# Reading substitutions in a minibinder against a DUF2917 protein

The target is a DUF2917 domain-containing protein from Actinomycetes.

Target sequence: MPLVAEDFRHPGAARLEEERGVKLKHGDGHVWLTDATELSDCADASNIAIEARTGVFCFKSDTKSGYLTLELPDTFNIWTQDRPVRATLTAEGKSTVVDAPADELTPVGESGDTGLRSALVEIRVTG

Starting binder sequence: NILYNALQAINMVRKIVRFKTKSAKERIKYLEENGDGGEGKDEIEFLEEIIEILEEMQRPLLEIQLNTIDLIRQQ

Folding the sequences together gives this model.
Amino acid sequence: MPLVAEDFRHPGAARLEEERGVKLKHGDGHVWLTDATELSDCADASNIAIEARTGVFCFKSDTKSGYLTLELPDTFNIWTQDRPVRATLTAEGKSTVVDAPADELTPVGESGDTGLRSALVEIRVTG
Amino acid sequence: NILYNALQAINMVRKIVRFKTKSAKERIKYLEENGDGGEGKDEIEFLEEIIEILEEMQRPLLEIQLNTIDLIRQQ
Repeated sequence: MPLVAEDFRHPGAARLEEERGVKLKHGDGHVWLTDATELSDCADASNIAIEARTGVFCFKSDTKSGYLTLELPDTFNIWTQDRPVRATLTAEGKSTVVDAPADELTPVGESGDTGLRSALVEIRVTG
Repeated sequence: NILYNALQAINMVRKIVRFKTKSAKERIKYLEENGDGGEGKDEIEFLEEIIEILEEMQRPLLEIQLNTIDLIRQQ
């Protein structure tokens, strides 16, 4: 079985789940959660800011095509800079895909089209 | 629906605040890289004050957004 496939565990996942309430799973190593907890500290070109009812989660991408799987309950906004994102959310057992263009605030979940409390389960950088 | 319109307006304001904040930060970066010092310093100080105000606006706008969402769900 190839072990070099693009399936890297997010560093510190157990600690971050305990401390921040986000379950970080696997990705290609090019999307990760930073230490920033405020929107004002998550405004670099490579940042992706996720607003959830529990706070701001500032991700970073070093590529135009990275991904990370996770579980972040109650996600309602995605703020993008230079990196557009395809986000997958779940609510009531169903998945929804939302495309967040670059340089935008994209309402999702409760503030989006479904109006449902939703968990973010995948971030995929699409450009 | 008045609450849905309010939510859309809040989202628009939050986008504008973010855009103006980003524009101000980009202007400061340009001035720091290309300015002659003295005159650019006054503009940088003004822009830093504006950025502080704009960044502080996001918290109450977020509170209004969440309260509006909660009211919509109560309908």

Every structure here is a computational prediction, and every outcome is calculated from the modelled interface rather than measured.

## Design 1: R73N

Problem: In the starting binder, our first working design, R73 on helix 2 forms a salt bridge with target E110 and rests against target R117. Does R73N sacrifice predicted binding strength?

Solution: No, predicted strength is about the same. N73 hydrogen-bonds to target E110, which may make up for the salt bridge. The working design keeps R73.

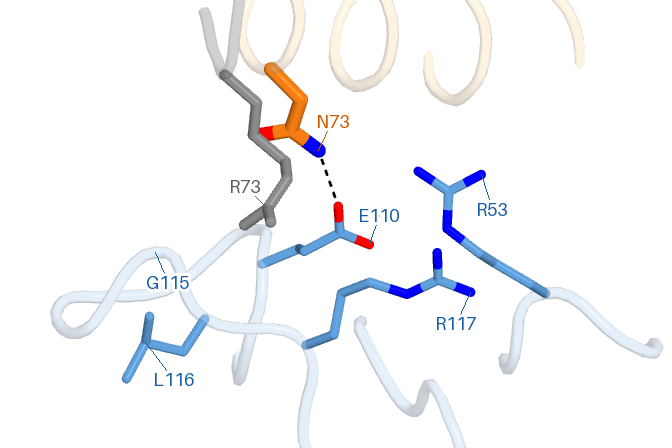
R73N near target E110 and R117, with the old side chain gray, the new one orange and target residues blue. Throughout, dashed lines are the polar contacts of just the one model drawn; the description keeps to bonds found in a majority of the models.

## Design 2: K15T and I69Y

Problem: Binder K15, on helix 1, lies against target E104 and L105 and pairs with the charge of E104. Binder I69, on helix 2, touches target E110. Say whether K15T with I69Y hurts or helps predicted binding.

Solution: It hurts, and neither substitution is kept. No reliable binding arrangement emerges. A lost salt bridge or a bulky tyrosine could be responsible, but their effects cannot be separated.

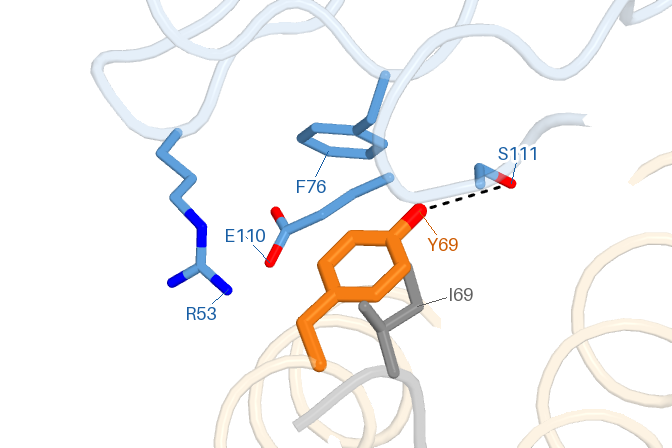
I69Y with target R53, F76, E110 and S111.

## Design 3: R14I

Problem: Binder R14, on helix 1, forms a salt bridge with target E51 and leans on target W79, both strand residues. Would the R14I variant bind more weakly or more strongly than the working design?

Solution: Much more weakly, the prediction says, so R14 stays. The variant cannot be placed on the target with confidence. Short, uncharged isoleucine probably cannot replace arginine's combination of reach and charge.

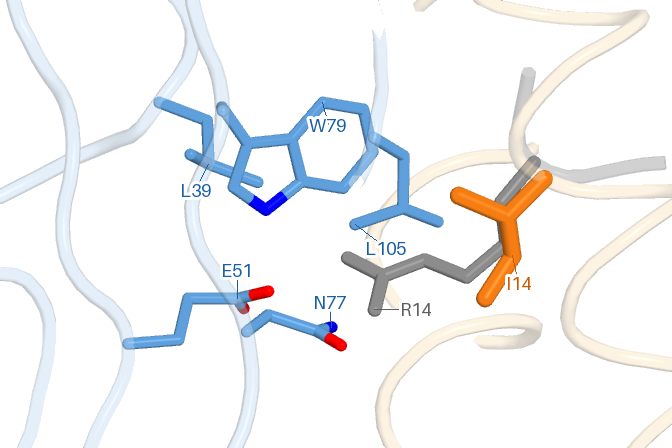
R14I with target E51, N77 and W79.

## Design 4: R14F and E55D

Problem: Binder R14 contacts target E51 and W79, while binder E55, on helix 2, touches target loop residue S40. Predict the effect of R14F with E55D on complex formation.

Solution: Complex formation is predicted to be strongly disfavoured, and the pair is set aside. There is no dependable model of the contacts. Phenylalanine cannot pair with target E51, a plausible cause, though shortening binder residue 55 may also matter.

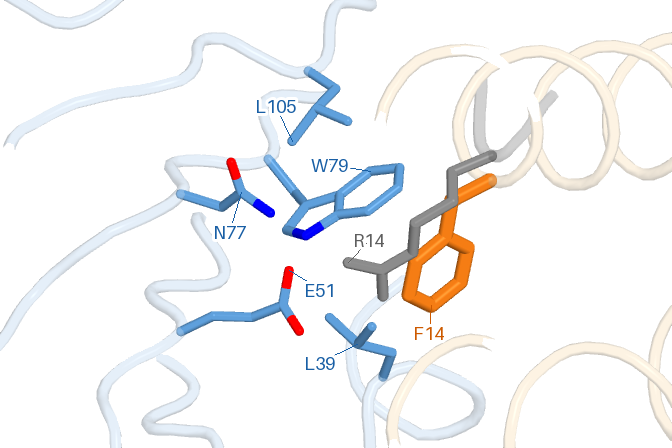
R14F with target E51, N77 and W79.

## Design 5: R18F

Problem: Binder R18, on helix 1, rests on target W79 and hydrogen-bonds to target Q81. Does R18F weaken or strengthen predicted binding?

Solution: It strengthens predicted binding greatly, and R18F enters the working design. The ring nestles among target L39, A43, W79 and Q81, suggesting that this largely nonpolar patch suits an aromatic group better than a charge. Nearby, binder F19 now touches target D103, binder K22 trades its salt bridge with D103 for contact with target A43, and binder E55 hydrogen-bonds to target S40.

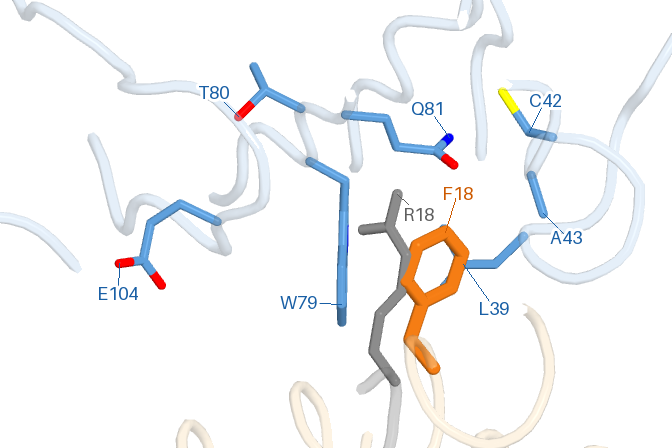
R18F with target L39, A43, W79 and Q81.

## Design 6: L66H

Problem: Binder L66, on helix 2, lies against target R53 and F76. Would dropping L66H from consideration mean missing a better binder?

Solution: No, predicted binding declines, so L66 stays. Histidine still meets target F76 but loses R53, and binder E55 loses its hydrogen bond to target S40. Nonpolar leucine probably fits this surface better than a polar ring.

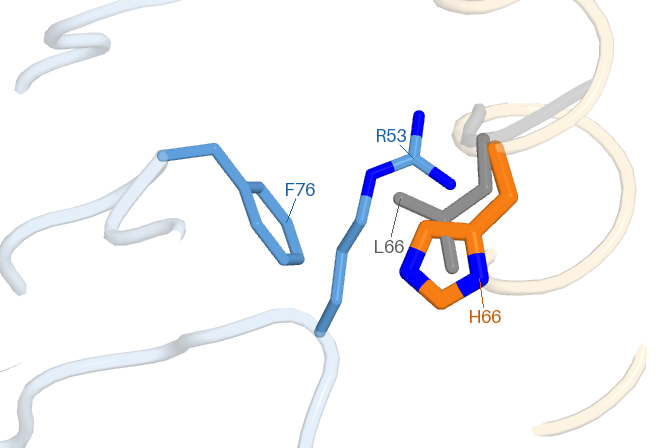
L66H with target R53 and F76.

## Design 7: R14L and L66E

Problem: Binder R14 engages target E51 and W79, and binder L66 meets target R53 and F76. Does R14L with L66E sacrifice predicted binding strength?

Solution: Yes, predicted strength falls, and the working design is unchanged. L14 touches target W79 without the salt bridge, while E66 only grazes target R53. Binder N11 gains hydrogen bonds to target N77 and S111, apparently too little to offset the lost charge pairing and packing.

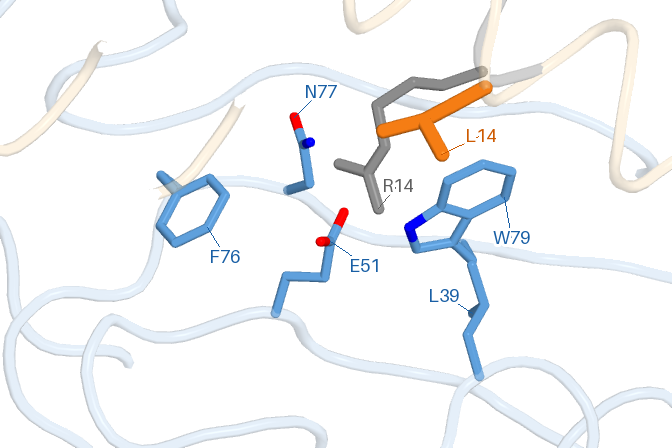
R14L with target E51, F76 and W79.

## Design 8: R14K and K15F

Problem: Binder R14 contacts target E51 and W79, and binder K15 contacts target E104 and L105. Say whether R14K with K15F hurts or helps predicted binding.

Solution: It hurts badly, and neither is kept. K14 preserves both the salt bridge and the packing. F15 lies against target E104 and L105 but offers no charge. Losing that salt bridge may explain part of the drop, though lysine may also be an imperfect stand-in for arginine.

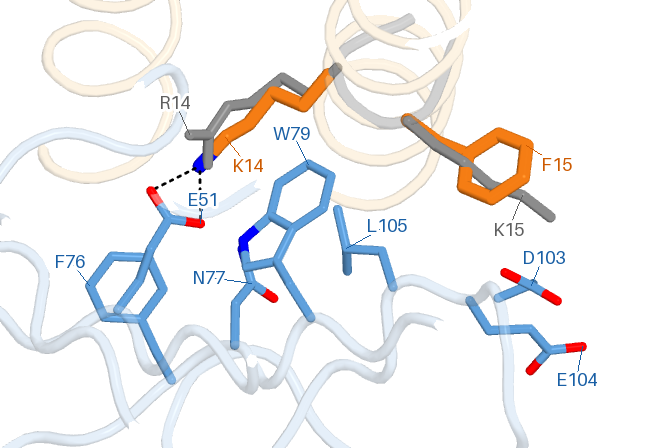
R14K and K15F with target E51, W79, E104 and L105.

## Design 9: L66D and I69K

Problem: Binder L66 sits against target R53 and F76, and binder I69 against target loop residues E110 and S111. Would L66D with I69K bind more weakly or more strongly than the working design?

Solution: Far weaker binding is expected, so both are left behind. D66 hardly reaches target F76. K69 still touches target E110 but brings positive charge close to target R53. Lost packing and repulsion could both contribute.

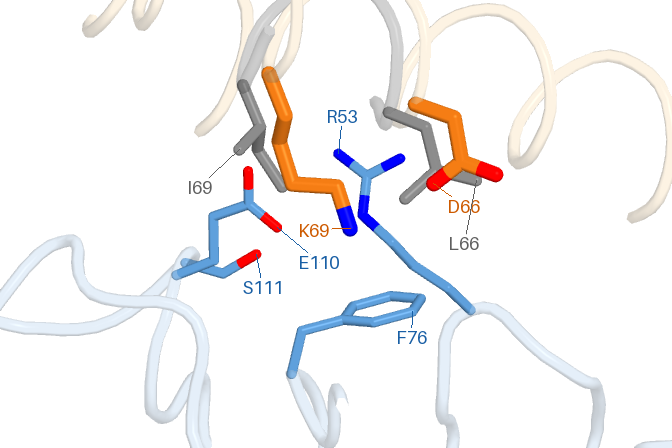
L66D and I69K with target R53, F76, E110 and S111.

## Design 10: D70W

Problem: Binder D70, on helix 2, forms a salt bridge with target R53 while sitting near the like charge of target E110. Predict the effect of D70W on complex formation.

Solution: Complex formation is predicted to be heavily disfavoured, so D70 stays. Tryptophan merely brushes target R53, and binder L66 loses its contact with that arginine. The salt bridge seems to be worth more than any relief from repulsion.

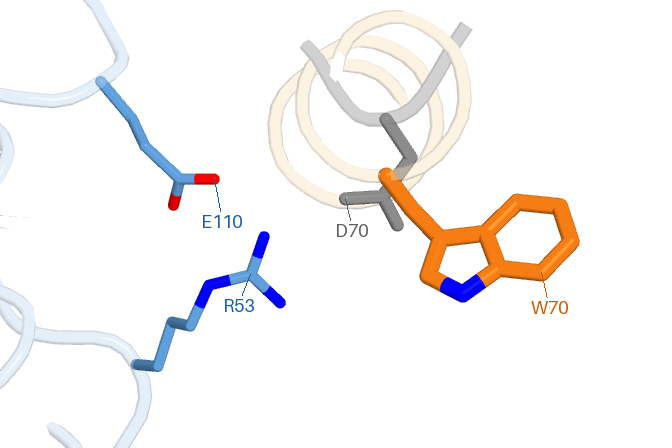
D70W with target R53 and E110.

## Design 11: F19R

Problem: Binder F19, on helix 1, rests against target D103 and E104. Does F19R weaken or strengthen predicted binding?

Solution: Neither; it holds roughly steady, and F19 is retained. R19 forms a salt bridge with target D103 and a hydrogen bond to its backbone. Target D41 gains a salt bridge with binder K25 but also lies near the like charge of binder E55. The polar gains may simply balance the lost ring packing and added repulsion.

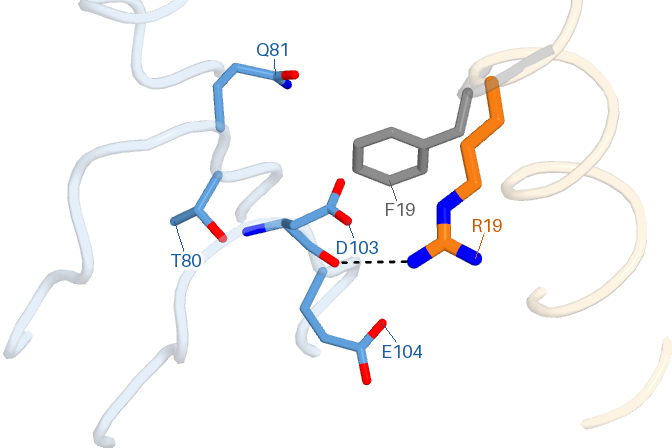
F19R with target D103 and E104.

## Design 12: K22I and I69K

Problem: Binder K22, on helix 1, touches target A43 and Q81 and hydrogen-bonds to the latter. Binder I69 touches target E110 and S111. Would passing over K22I with I69K mean missing a better binder?

Solution: No, predicted binding declines sharply, and the working design stands. Both new side chains keep the same packing partners, but the hydrogen bond disappears. Binder F18, Q65 and L66 also lose contact with target A43, F76 and R53, respectively. The fit appears to loosen broadly, and neither substitution can be singled out.

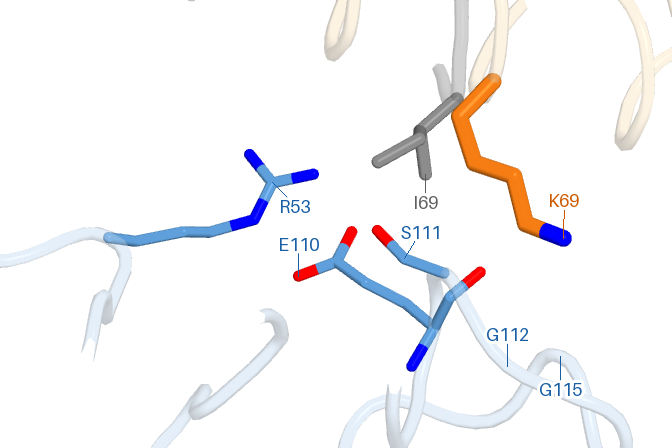
I69K with target R53, E110 and S111.

## Design 13: R14S and F18E

Problem: Binder R14 meets target E51 and W79, and binder F18 sits among target L39, A43, W79 and Q81. Does R14S with F18E sacrifice predicted binding strength?

Solution: Yes, a great deal, and neither is carried forward. The prediction gives no trustworthy placement. Serine probably leaves target E51 without its partner, while glutamate would put a charge into a largely nonpolar patch.

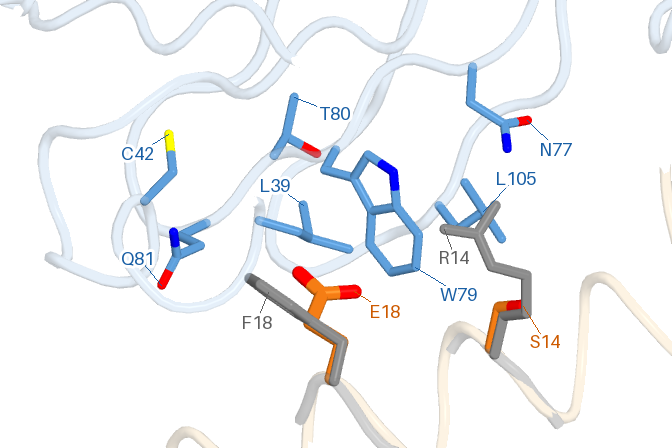
R14S and F18E, laid onto the earlier design's pose, with target L39, W79 and Q81.

## Design 14: L62N and D70L

Problem: On helix 2, binder L62 leans on target F76 and binder D70 pairs with target R53. Say whether L62N with D70L hurts or helps predicted binding.

Solution: It hurts, so L62 and D70 stay. N62 exchanges its packing for a hydrogen bond to target E51, and L70 scarcely meets target R53. New salt bridges, from binder K22 to target D103 and binder R59 to target E38, apparently fail to cover the losses.

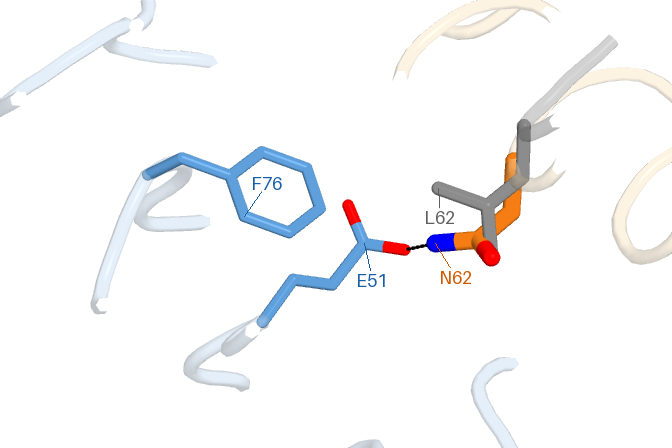
L62N with target E51 and F76.

## Design 15: K22R and I69L

Problem: Binder K22 contacts target A43 and Q81, and binder I69 contacts target E110 and S111. Would K22R with I69L bind more weakly or more strongly than the working design?

Solution: More strongly, the prediction says, and both join the working design. R22 gives up target A43, keeps the hydrogen bond to Q81 and adds a salt bridge with D103. L69 rests on target E110. Arginine's broad charged tip may help by serving two partners, but the gain belongs to the pair of substitutions.

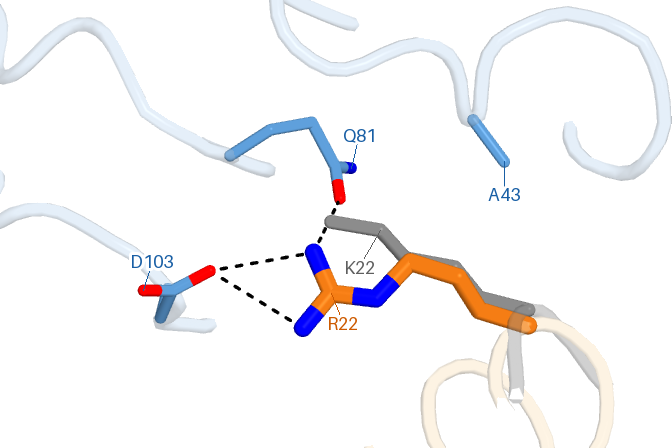
K22R with target A43, Q81 and D103.

## Design 16: R73A

Problem: Binder R73 now lies against target R117, bringing two positive charges together. Predict the effect of R73A on complex formation.

Solution: Complex formation is predicted to be essentially unaffected, and R73 remains. Alanine makes no consistent contact with the target. Together with R73N, this suggests that the position contributes little overall.

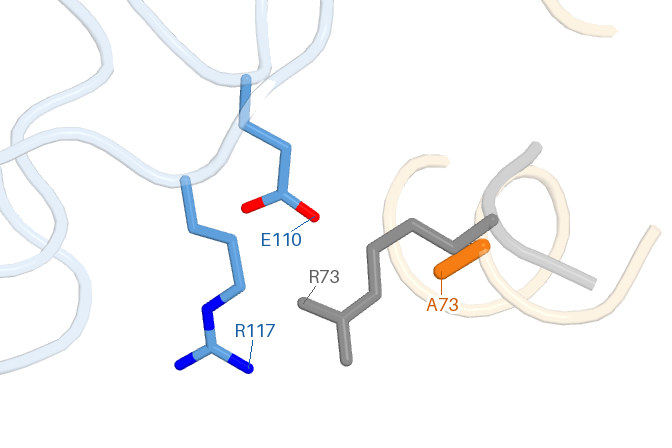
R73A with target E110 and R117.

## Design 17: K15L

Problem: Binder K15 forms a salt bridge with target E104 and touches target L105. Does K15L weaken or strengthen predicted binding?

Solution: It weakens predicted binding, so K15 stays. Leucine settles against target W79 and L105, but target E104 loses both its salt bridge and its contact with binder F19. Charge seems more useful here than extra nonpolar contact.

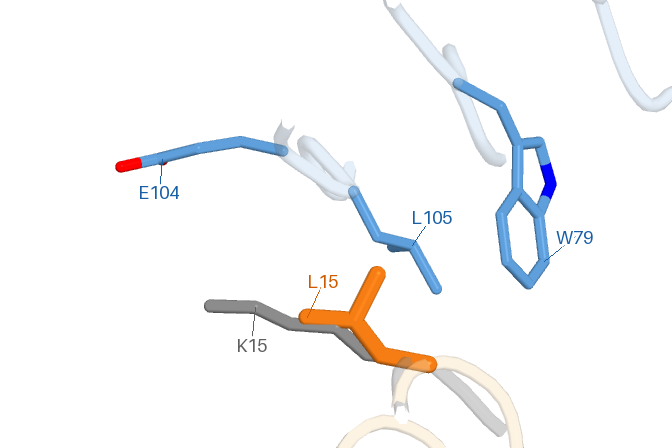
K15L with target W79, E104 and L105.

## Design 18: N11L

Problem: Binder N11, on helix 1, rests against target L105. Would leaving out N11L mean missing a better binder?

Solution: Yes, it is predicted to bind better, and N11L enters the working design. Leucine spans target L105 and P107, and binder Q65 gains a hydrogen bond to target S111. A hydrocarbon side chain probably suits these two nonpolar strand residues better than an amide does.

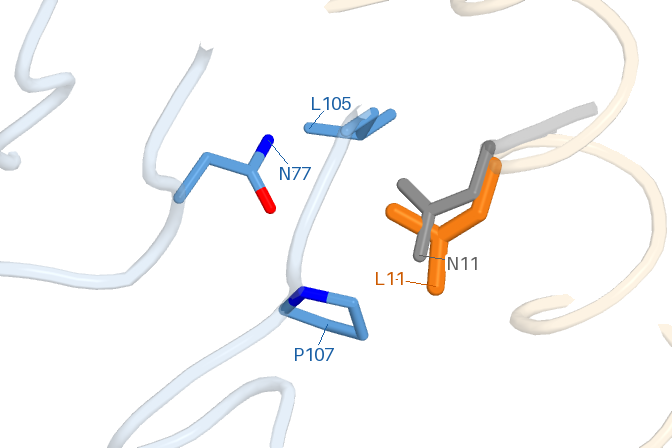
N11L with target N77, L105 and P107.

## Design 19: F19L

Problem: Binder F19 lies across target D103 and E104. Does F19L sacrifice predicted binding strength?

Solution: Yes, predicted strength drops, so F19 is kept. Leucine only skims target D103, and binder Q58 loses contact with target L39, although binder K25 gains polar contacts with target S40 and D41. Leucine probably offers neither phenylalanine's broad surface nor arginine's compensating polar bonds.

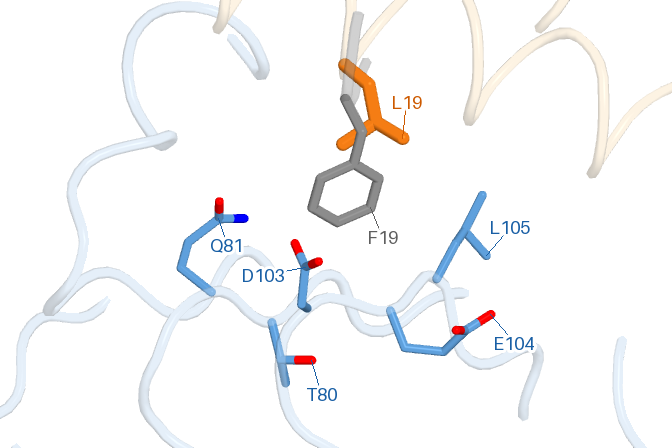
F19L with target D103, E104 and L105.

## What the target wants from a binder

The best design overall carries N11L, R18F, K22R and I69L, and is predicted to bind far better than the start.

Final sequence: NILYNALQAILMVRKIVFFKTRSAKERIKYLEENGDGGEGKDEIEFLEEIIEILEEMQRPLLEIQLNTLDLIRQQ

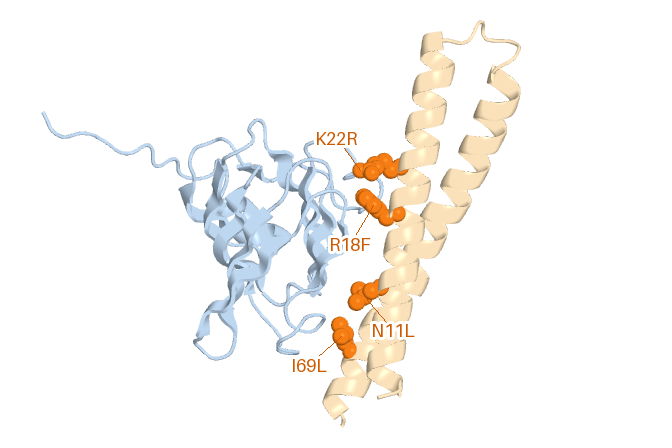
The final complex, with the target pale blue, the binder pale orange and the side chains that differ from the start as orange spheres.

On binder helix 1, the predictions favour nonpolar packing flanked by positive charges. Phenylalanine at 18, against target L39, A43, W79 and Q81, gives the largest gain, and leucine at 11 covers target L105 and P107. Binder R14, K15 and R22 pair with target E51, E104 and D103, respectively, although R22 is introduced only alongside L69. Binder position 19 accepts phenylalanine or arginine.

On helix 2, they favour leucines at 62 and 66 against target F76, leucine at 69 beside target E110, and aspartate at 70 opposite target R53. The evidence for 62 and 69 comes only from paired substitutions. Binder position 73 tolerates smaller, neutral residues.

The predictions argue against removing the charges at binder positions 14, 15 and 70, shrinking F19 to leucine, or making 66 polar. Glutamate at 18 and lysine at 69 also look best avoided, though each appears only in combination with another substitution.